The binder covered a patch of helices and loops, part nonpolar and part charged, on a C40 family peptidase from Saprospiraceae. It was a 78-residue minibinder that lay against this surface mainly through its first two helices.

Target sequence, possibly one domain of the protein: MDLLAPVQTSDGLKYLPFGSKLGNAEKTIIKNQSAERKMYEVSKILELVSKFENAPYLWGGKTILGMDCSGLMQLIHKPFSIDLPRNASQQEMAGDLITFGSHRAGDVAFFANENNKVVHVGILSSTDSIWHASGCVRLDGFILEGILNRDTDLISHRLYSIRRFA

Starting binder: QSPYEQNIKIMLSIFEEFPEFMEFYIEELVEMLEDKAELEKLSKSTLRSILKALKEFNSKYGDYYQDVIDYIEYLLSQ

The two are predicted to dock like this:
């Protein structure tokens, strides 16, 4: 992580290490740079997840390279210091709750069974598409009802909630 | 190719394209390499690529995985 960033001050542009003493105007500049950093991190997360396309499960293994849905979320967020818990239901309890319609690329969507138990998770590549591990890592449609499987045109997973971690 | 070899190649391609991510994923790769029966089935090309990644990691961070390197070099010498 790059901890040195440009900060506009009354004396012009300066490069300051993280944790430098700042005034209110400088705090506003740092906030905007943090938003730019988060947008960069989302684009990198999405590039990273696409590298796993068609990666199969290694079921029975002890490594998250086994590509189950929540393990994939852990893998792709790990380089960005977003340490997610192992299970999808635990992951769903973190981050900011996002209303459908306000979601964007990089948001993480959670899906429930008939008993409203969270059992699946994926990351949005756009407002209407989602990367998830279901048999393999695959890109499918995303609508209000849930994941729209591109091969069958059927809803494969029913939407429960959307969270924003980055 | 096997799912084992496919997943190893995916990780290696990530290291090639995003070398800065290697430190976060190298432990995952090494855990996969503990399955010696699967490791012995890998192509020599894949074994050489694993060696390259491990040696690059060691050159930057110290000799953390020398025993794995030694075993793969043994396999390549067969």

All structures and binding changes here were predicted by computation, and none was observed in an experiment. Each design mutated the current lead, meaning the best binder so far, which at first was the starting sequence.

## Design 1: Phe24→Trp and Tyr25→Glu

In the binder's second helix, Phe24 touched target Pro79 and made a backbone hydrogen bond with Lys78. Binder Tyr25 packed against target Leu48, Leu75 and Pro79 and hydrogen-bonded to the Leu75 backbone. Against the target, the two mutations made for a far worse predicted binder, with no reliable docking position. Burying a carboxylate among nonpolar side chains was a likely cost, though the bulkier tryptophan could have contributed.

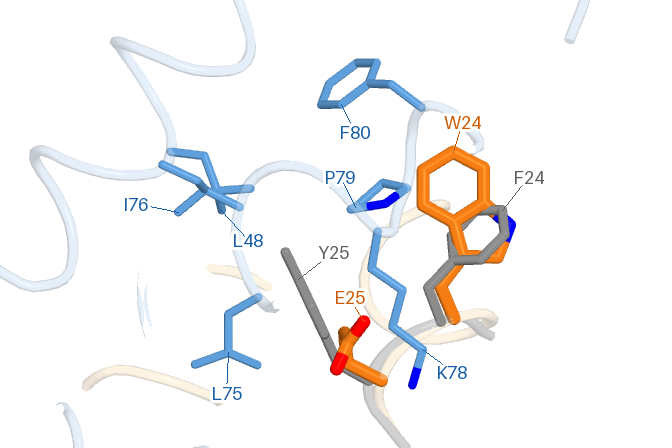
Phe24→Trp and Tyr25→Glu, overlaid on the earlier pose near target Leu48, Leu75, Lys78 and Pro79, with old side chains gray, new ones orange and target residues blue. Throughout, dashed lines are the polar contacts of just the one model drawn; a bond that most other predictions lack is treated as absent in the text.

## Design 2: Tyr25→His and Glu31→Arg

Tyr25 was mutated again, together with Glu31, which only grazed target Lys62. Predicted binding fell far below that of the current lead, and the complex could not be modelled with confidence. Histidine, smaller and more polar than tyrosine, may have filled the leucine-lined site poorly, but the charge reversal at 31 was not tested separately.

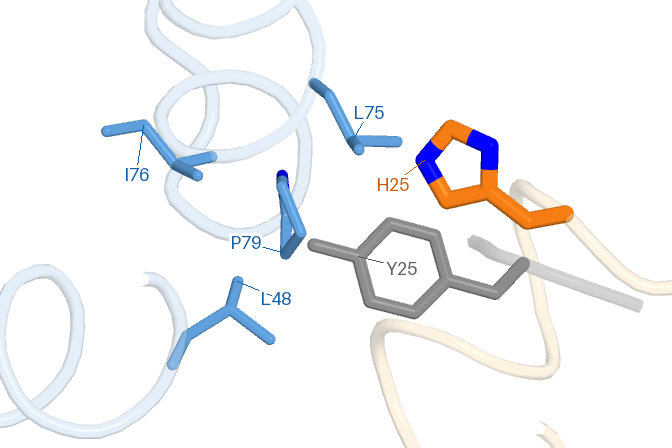
Tyr25→His beside target Leu48, Leu75 and Pro79.

## Design 3: Pro3→Trp and Glu28→Trp

Pro3, early in the first helix, rested on target Pro56, while binder Glu28 lay against target Ile64. Incorporating both tryptophans was predicted to reduce affinity. Trp3 met target Trp59 and Trp28 met target Leu75, but the binder shifted and its Asn7 lost target Pro56. The large rings apparently displaced existing packing as they found new partners.

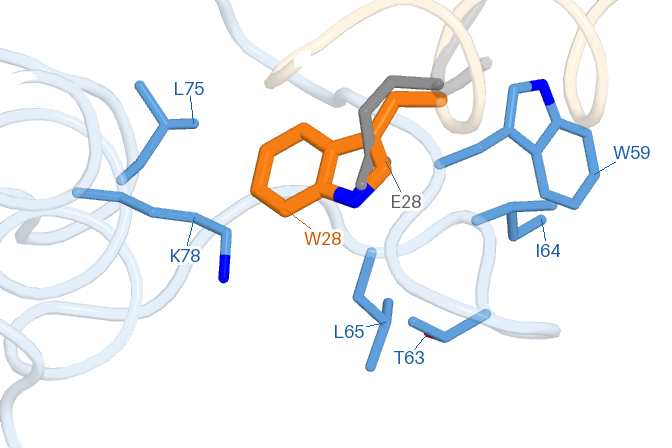
Glu28→Trp near target Ile64, Leu65, Leu75 and Lys78.

## Design 4: Tyr4→His and Tyr25→Gln

Tyr4 only brushed target Leu58, whereas Tyr25 was seated against target Leu48, Leu75 and Pro79. The predicted interaction between the target and this variant suffered badly, and no dependable pose emerged. Each polar replacement of Tyr25 had come with a different partner mutation, so the shared collapse suggested that this site needed a large hydrophobic side chain.

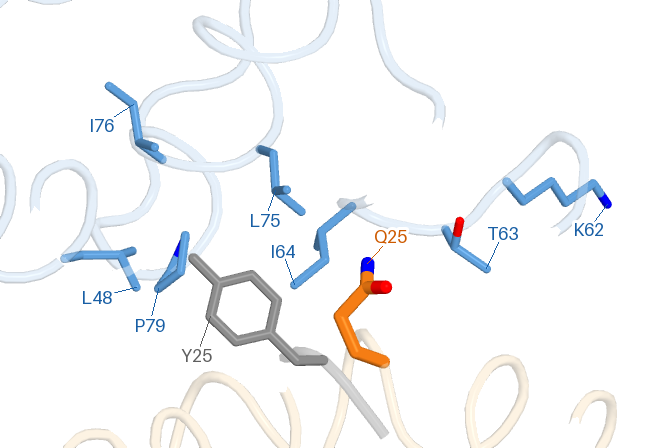
Tyr25→Gln among target Leu48, Leu75, Ile76 and Pro79.

## Design 5: Asn7→Met

Asn7, in the first helix, lay against target Pro56 and Leu58. Under this mutation, the modelled interface became stronger, and the design became the current lead. Met7 reached target Phe52, Tyr57, Ile64 and Met67, a largely nonpolar cluster that probably suited its long, flexible side chain better than a short amide. As the pose adjusted, binder Pro3 gained target Trp59, and binder Glu28 formed a salt bridge with target Lys78.

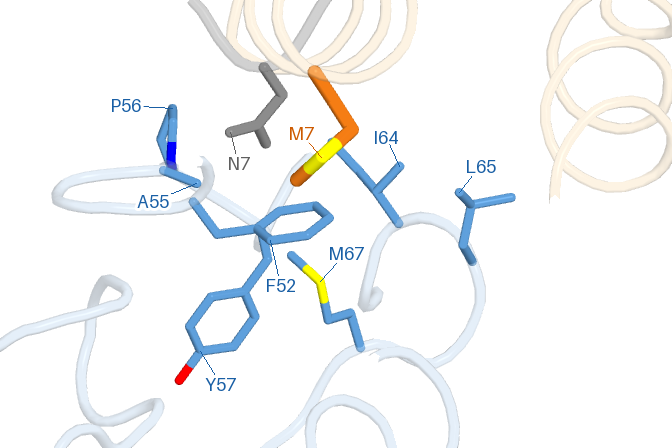
Asn7→Met with target Phe52, Tyr57, Ile64 and Met67.

## Design 6: Gln6→Asn and Glu20→Trp

Gln6 packed against target Pro56, while binder Glu20 had no lasting target contact. The pair made for a worse predicted binder. The shorter Asn6 hardly reached target Asn54 and Pro56, and Trp20 settled on target Lys38 and Pro79. The binder moved and gained some packing, but its Pro3, Ile14 and Phe21 lost target Trp59, Leu48 and Phe80, respectively. That exchange seemed unfavorable, and either mutation could have driven it.

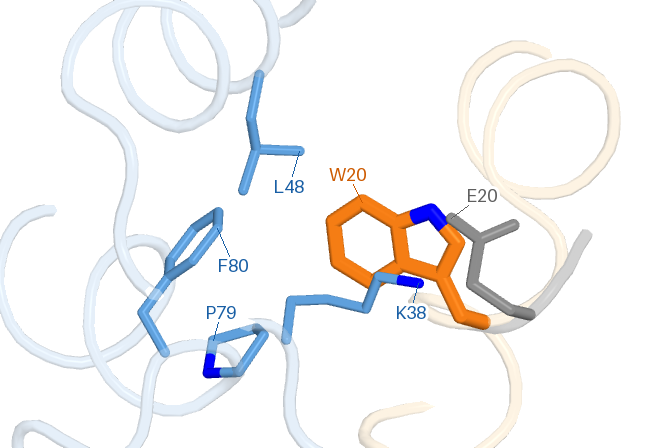
Glu20→Trp near target Lys38, Pro79 and Phe80, with the old binder overlaid on the new pose.

## Design 7: Met22→Ala and Tyr25→Phe

Met22 made no steady contact with the target, while Tyr25 offered both ring packing and a hydrogen bond. With these mutations, predicted binding was about level with the current lead, which was kept. Ala22 also stayed clear of the target. Phe25 retained target Leu48, Leu75 and Pro79 without the hydrogen bond, implying that the ring mattered more than the hydroxyl.

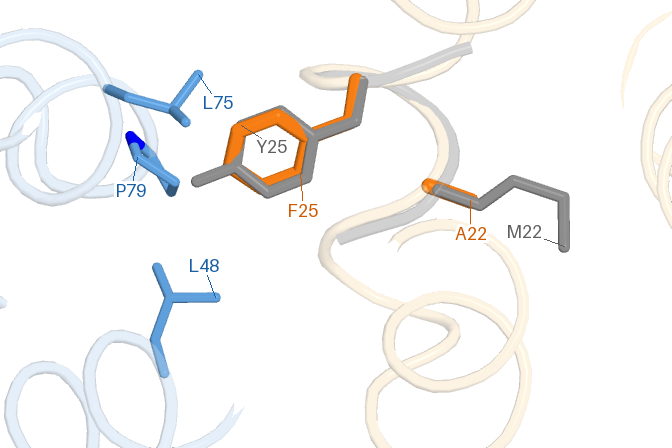
Tyr25→Phe and Met22→Ala, with target Leu48, Leu75 and Pro79 and the old binder overlaid on the new pose.

## Design 8: Met11→Phe

Met11, in the first helix, touched target Leu65. Incorporating phenylalanine left the expected affinity essentially unaltered, and the mutation was not retained. Phe11 kept that contact and added target Phe52. Either hydrophobic side chain seemed adequate here, and the extra contact brought no clear benefit.

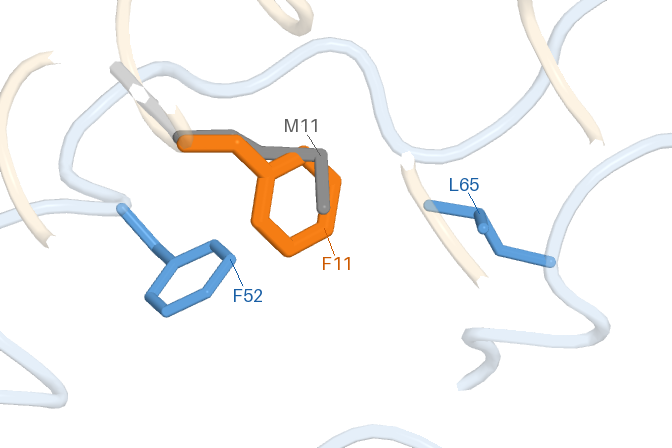
Met11→Phe beside target Phe52 and Leu65, with the old binder overlaid on the new pose.

## Design 9: Glu17→Asp and Phe24→Asp

Glu17 formed a salt bridge with target Lys51, and binder Phe24 lay on target Pro79 with a backbone hydrogen bond to Lys78. The predicted interaction benefited, making this variant the current lead. Asp17 kept its salt bridge and also packed against Lys51. Asp24 preserved the contacts of the phenylalanine and added a salt bridge to target Lys38.

In the shifted pose, binder Met11 reached target Phe52, while binder Ser13 and Glu20 gained hydrogen bonds with target Lys51 and Lys38, respectively. Short acids plausibly suited this lysine-rich edge, though neither could be credited alone.

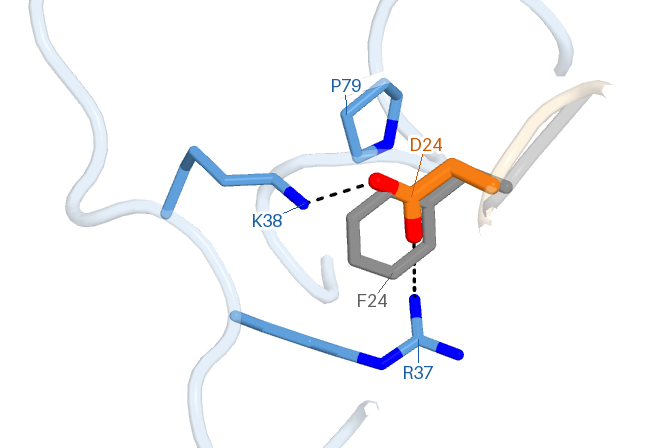
Phe24→Asp near target Arg37, Lys38 and Pro79, with the old binder overlaid on the new pose.

## Design 10: Met7→Val and Ile10→Asp

Met7 now contacted target Phe52, Ile64, Leu65 and Met67, and binder Ile10 contacted target Lys51, Phe52 and Ala55. Under these mutations, the predicted interface became much weaker, leaving the binder's placement uncertain. Valine probably lacked methionine's reach, and aspartate would have put a charge against Phe52. Either might have been enough.

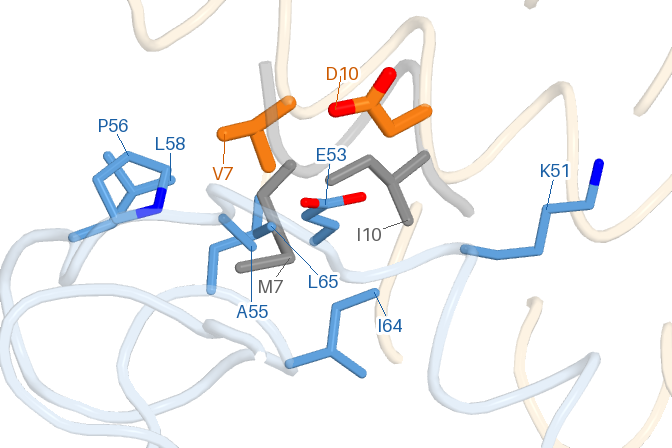
Met7→Val and Ile10→Asp near target Lys51, Ala55, Ile64 and Leu65.

## Design 11: Val68→Ile

Val68, in the fifth helix, touched target Phe18, away from the main patch. Isoleucine made for a practically unchanged predicted binder and was not adopted. Ile68 had no stable target contact, while a shift brought binder Tyr4 onto target Trp59. The outlying contact with Phe18 appeared dispensable.

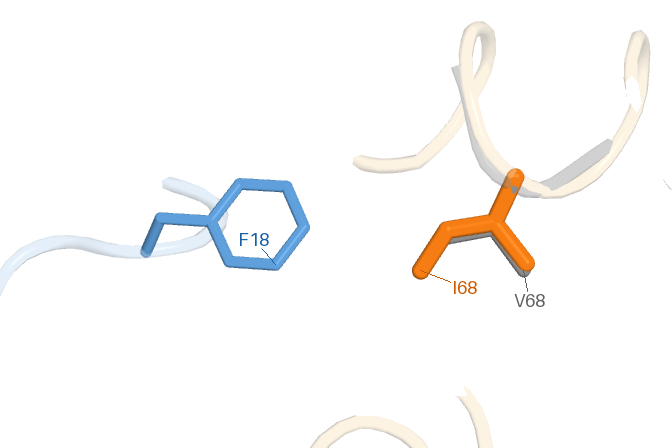
Val68→Ile near target Phe18, with the old binder overlaid on the new pose.

## Design 12: Leu33→Ser and Tyr65→Phe

Leu33, in the second helix, skimmed target Phe18, and the binder's loop residue Tyr65 had no regular target partner. Predicted binding went down relative to the current lead. Neither new side chain engaged the target, yet the pose moved. Despite gains elsewhere, binder Ser2 and Pro3 lost target Trp59, and binder Met7 lost target Phe52. The effect was presumably indirect, perhaps through the binder's own packing.

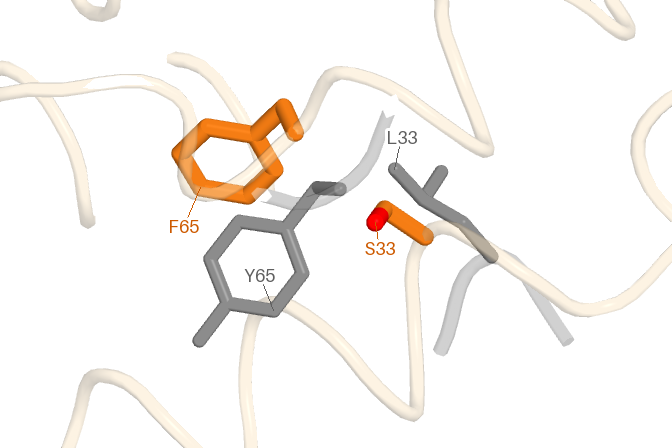
Tyr65→Phe and Leu33→Ser, with the old binder overlaid on the new pose and no target residue close enough to draw.

## Design 13: Glu34→Asp

Glu34, in the second helix, made only glancing contact with target Phe18 and Gly19. Incorporating aspartate was not predicted to alter affinity appreciably, so the current lead stood. Asp34 packed against target Phe18 and hydrogen-bonded to its backbone, and binder Phe57 and Tyr71 picked up target Ile30 and Leu4, respectively. These peripheral contacts seemed to be worth little.

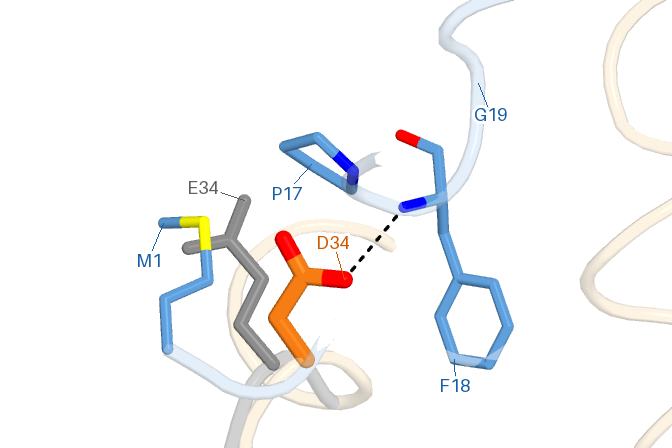
Glu34→Asp beside target Pro17, Phe18 and Gly19.

## Design 14: Tyr25→Phe and Glu38→Met

Tyr25 still held its leucine-lined site, and Glu38, in the third helix, touched and hydrogen-bonded to target Trp59. The modelled interaction was largely unaffected, and neither mutation was carried forward. Phe25 again preserved the ring packing, while Met38 left the target. New hydrogen bonds from binder Glu34 and Lys36 to the target backbone at Gly19, Ser20 and Leu22 may have offset any loss.

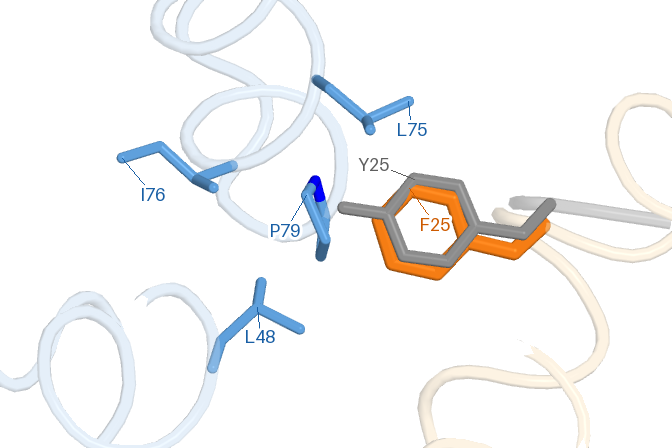
Tyr25→Phe among target Leu48, Leu75, Ile76 and Pro79.

## Design 15: Phe57→Tyr

Phe57, in the fourth helix, was only just within reach of target Ile30. Under this mutation, the predicted interface became neither clearly stronger nor weaker, and the current lead remained. Tyr57 made no persistent target contact, so its hydroxyl probably had nothing to add.

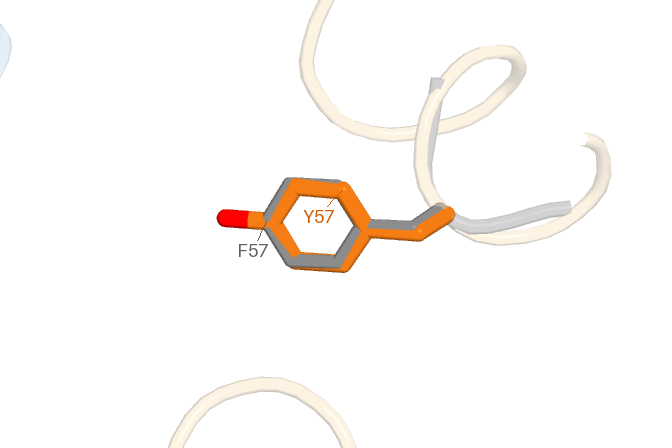
Phe57→Tyr, with the old binder overlaid on the new pose and no target residue near enough to show.

## Design 16: Pro3→Met

Pro3 sat against both Pro56 and Trp59 of the target. Methionine here made for a worse predicted binder. Met3 kept only Pro56, and binder Ser2 and Glu38 also lost their contacts with target Trp59. Together with the earlier tryptophan design, this suggested that a compact, rigid proline seated the start of the helix better than a larger side chain.

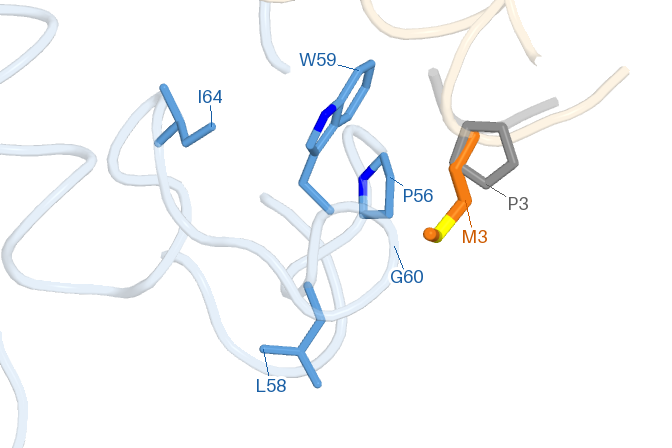
Pro3→Met near target Pro56, Leu58 and Trp59.

## Design 17: Met32→Leu and Lys36→Arg

Met32, in the second helix, packed against target Ile64 and Leu65, and Lys36, in the third, touched target Phe18. Predicted binding went up, and this design became the current lead. Leu32 kept only target Leu65, and Arg36 had no steady partner. Binder Glu31 gained target Leu65, while binder Glu23 came near the like charge of target Glu36. These contacts did not explain the improvement or show which mutation produced it.

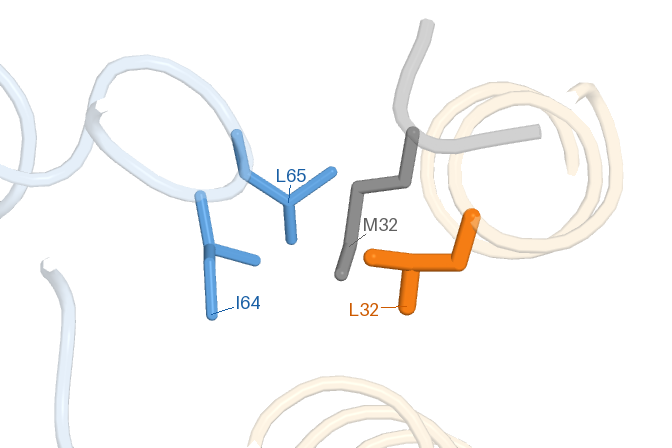
Met32→Leu beside target Ile64 and Leu65.

## Design 18: Leu29→Phe and Val68→Asn

Neither Leu29, in the second helix, nor Val68, in the fifth, consistently touched the target in the current lead. Incorporating these mutations was predicted to reduce affinity. The new side chains also stayed off the target, but the pose shifted. Binder Phe18 gained target Leu48, while binder Glu20 lost its contacts with target Lys38 and its salt bridge to Lys44. Altered packing within the binder may have pulled this edge away.

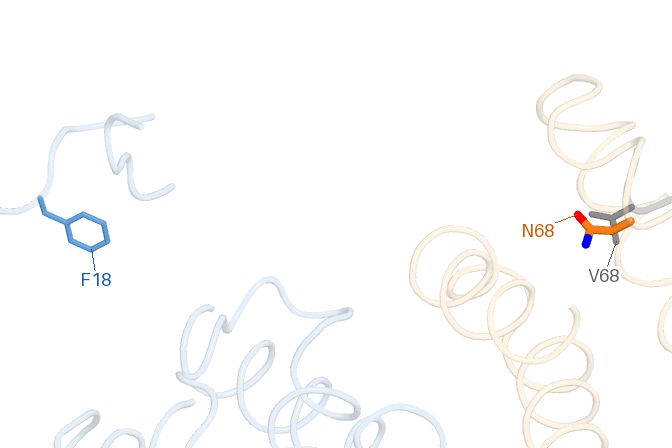
Val68→Asn near target Phe18.

## What the predictions favored

The best binder overall was design 17, which carried Asn7→Met, Glu17→Asp, Phe24→Asp, Met32→Leu and Lys36→Arg. It was predicted to bind far better than the starting sequence, through a confidently modelled interface.

Final binder: QSPYEQMIKIMLSIFEDFPEFMEDYIEELVELLEDRAELEKLSKSTLRSILKALKEFNSKYGDYYQDVIDYIEYLLSQ

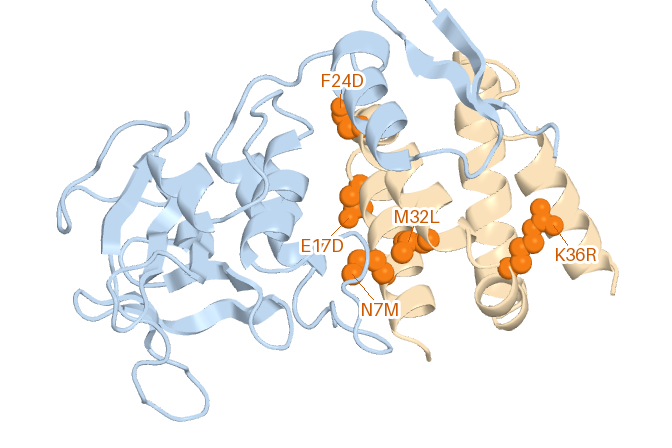
The final complex, with the target pale blue, the binder pale orange and side chains that differ from the start shown as orange spheres.

The predictions favored a hydrophobic center. Binder position 25 needed a nonpolar aromatic ring, tyrosine or phenylalanine, against target Leu48, Leu75 and Pro79. Position 7 did best with methionine reaching target Phe52, Ile64, Leu65 and Met67. Binder Ile10, Met11, Ile14 and Phe21 completed this surface, with Pro3 on target Pro56 and Trp59, and Leu32 on target Leu65.

Around that center, the favored design paired acids with the target's lysines: binder Asp17 with Lys51, Glu20 with Lys44, Asp24 with Lys38 and Glu28 with Lys78. Most of these were never tested alone.

The predictions argued against polar residues at binder position 25, larger ones at 3, and shortening 7 while charging 10. Designs with tryptophan at 20, 24 or 28 also fared worse, though always alongside another mutation. Extra contacts near target Phe18 brought no clear gain, and mutations away from the interface were best avoided when they disturbed the seating of the first two helices.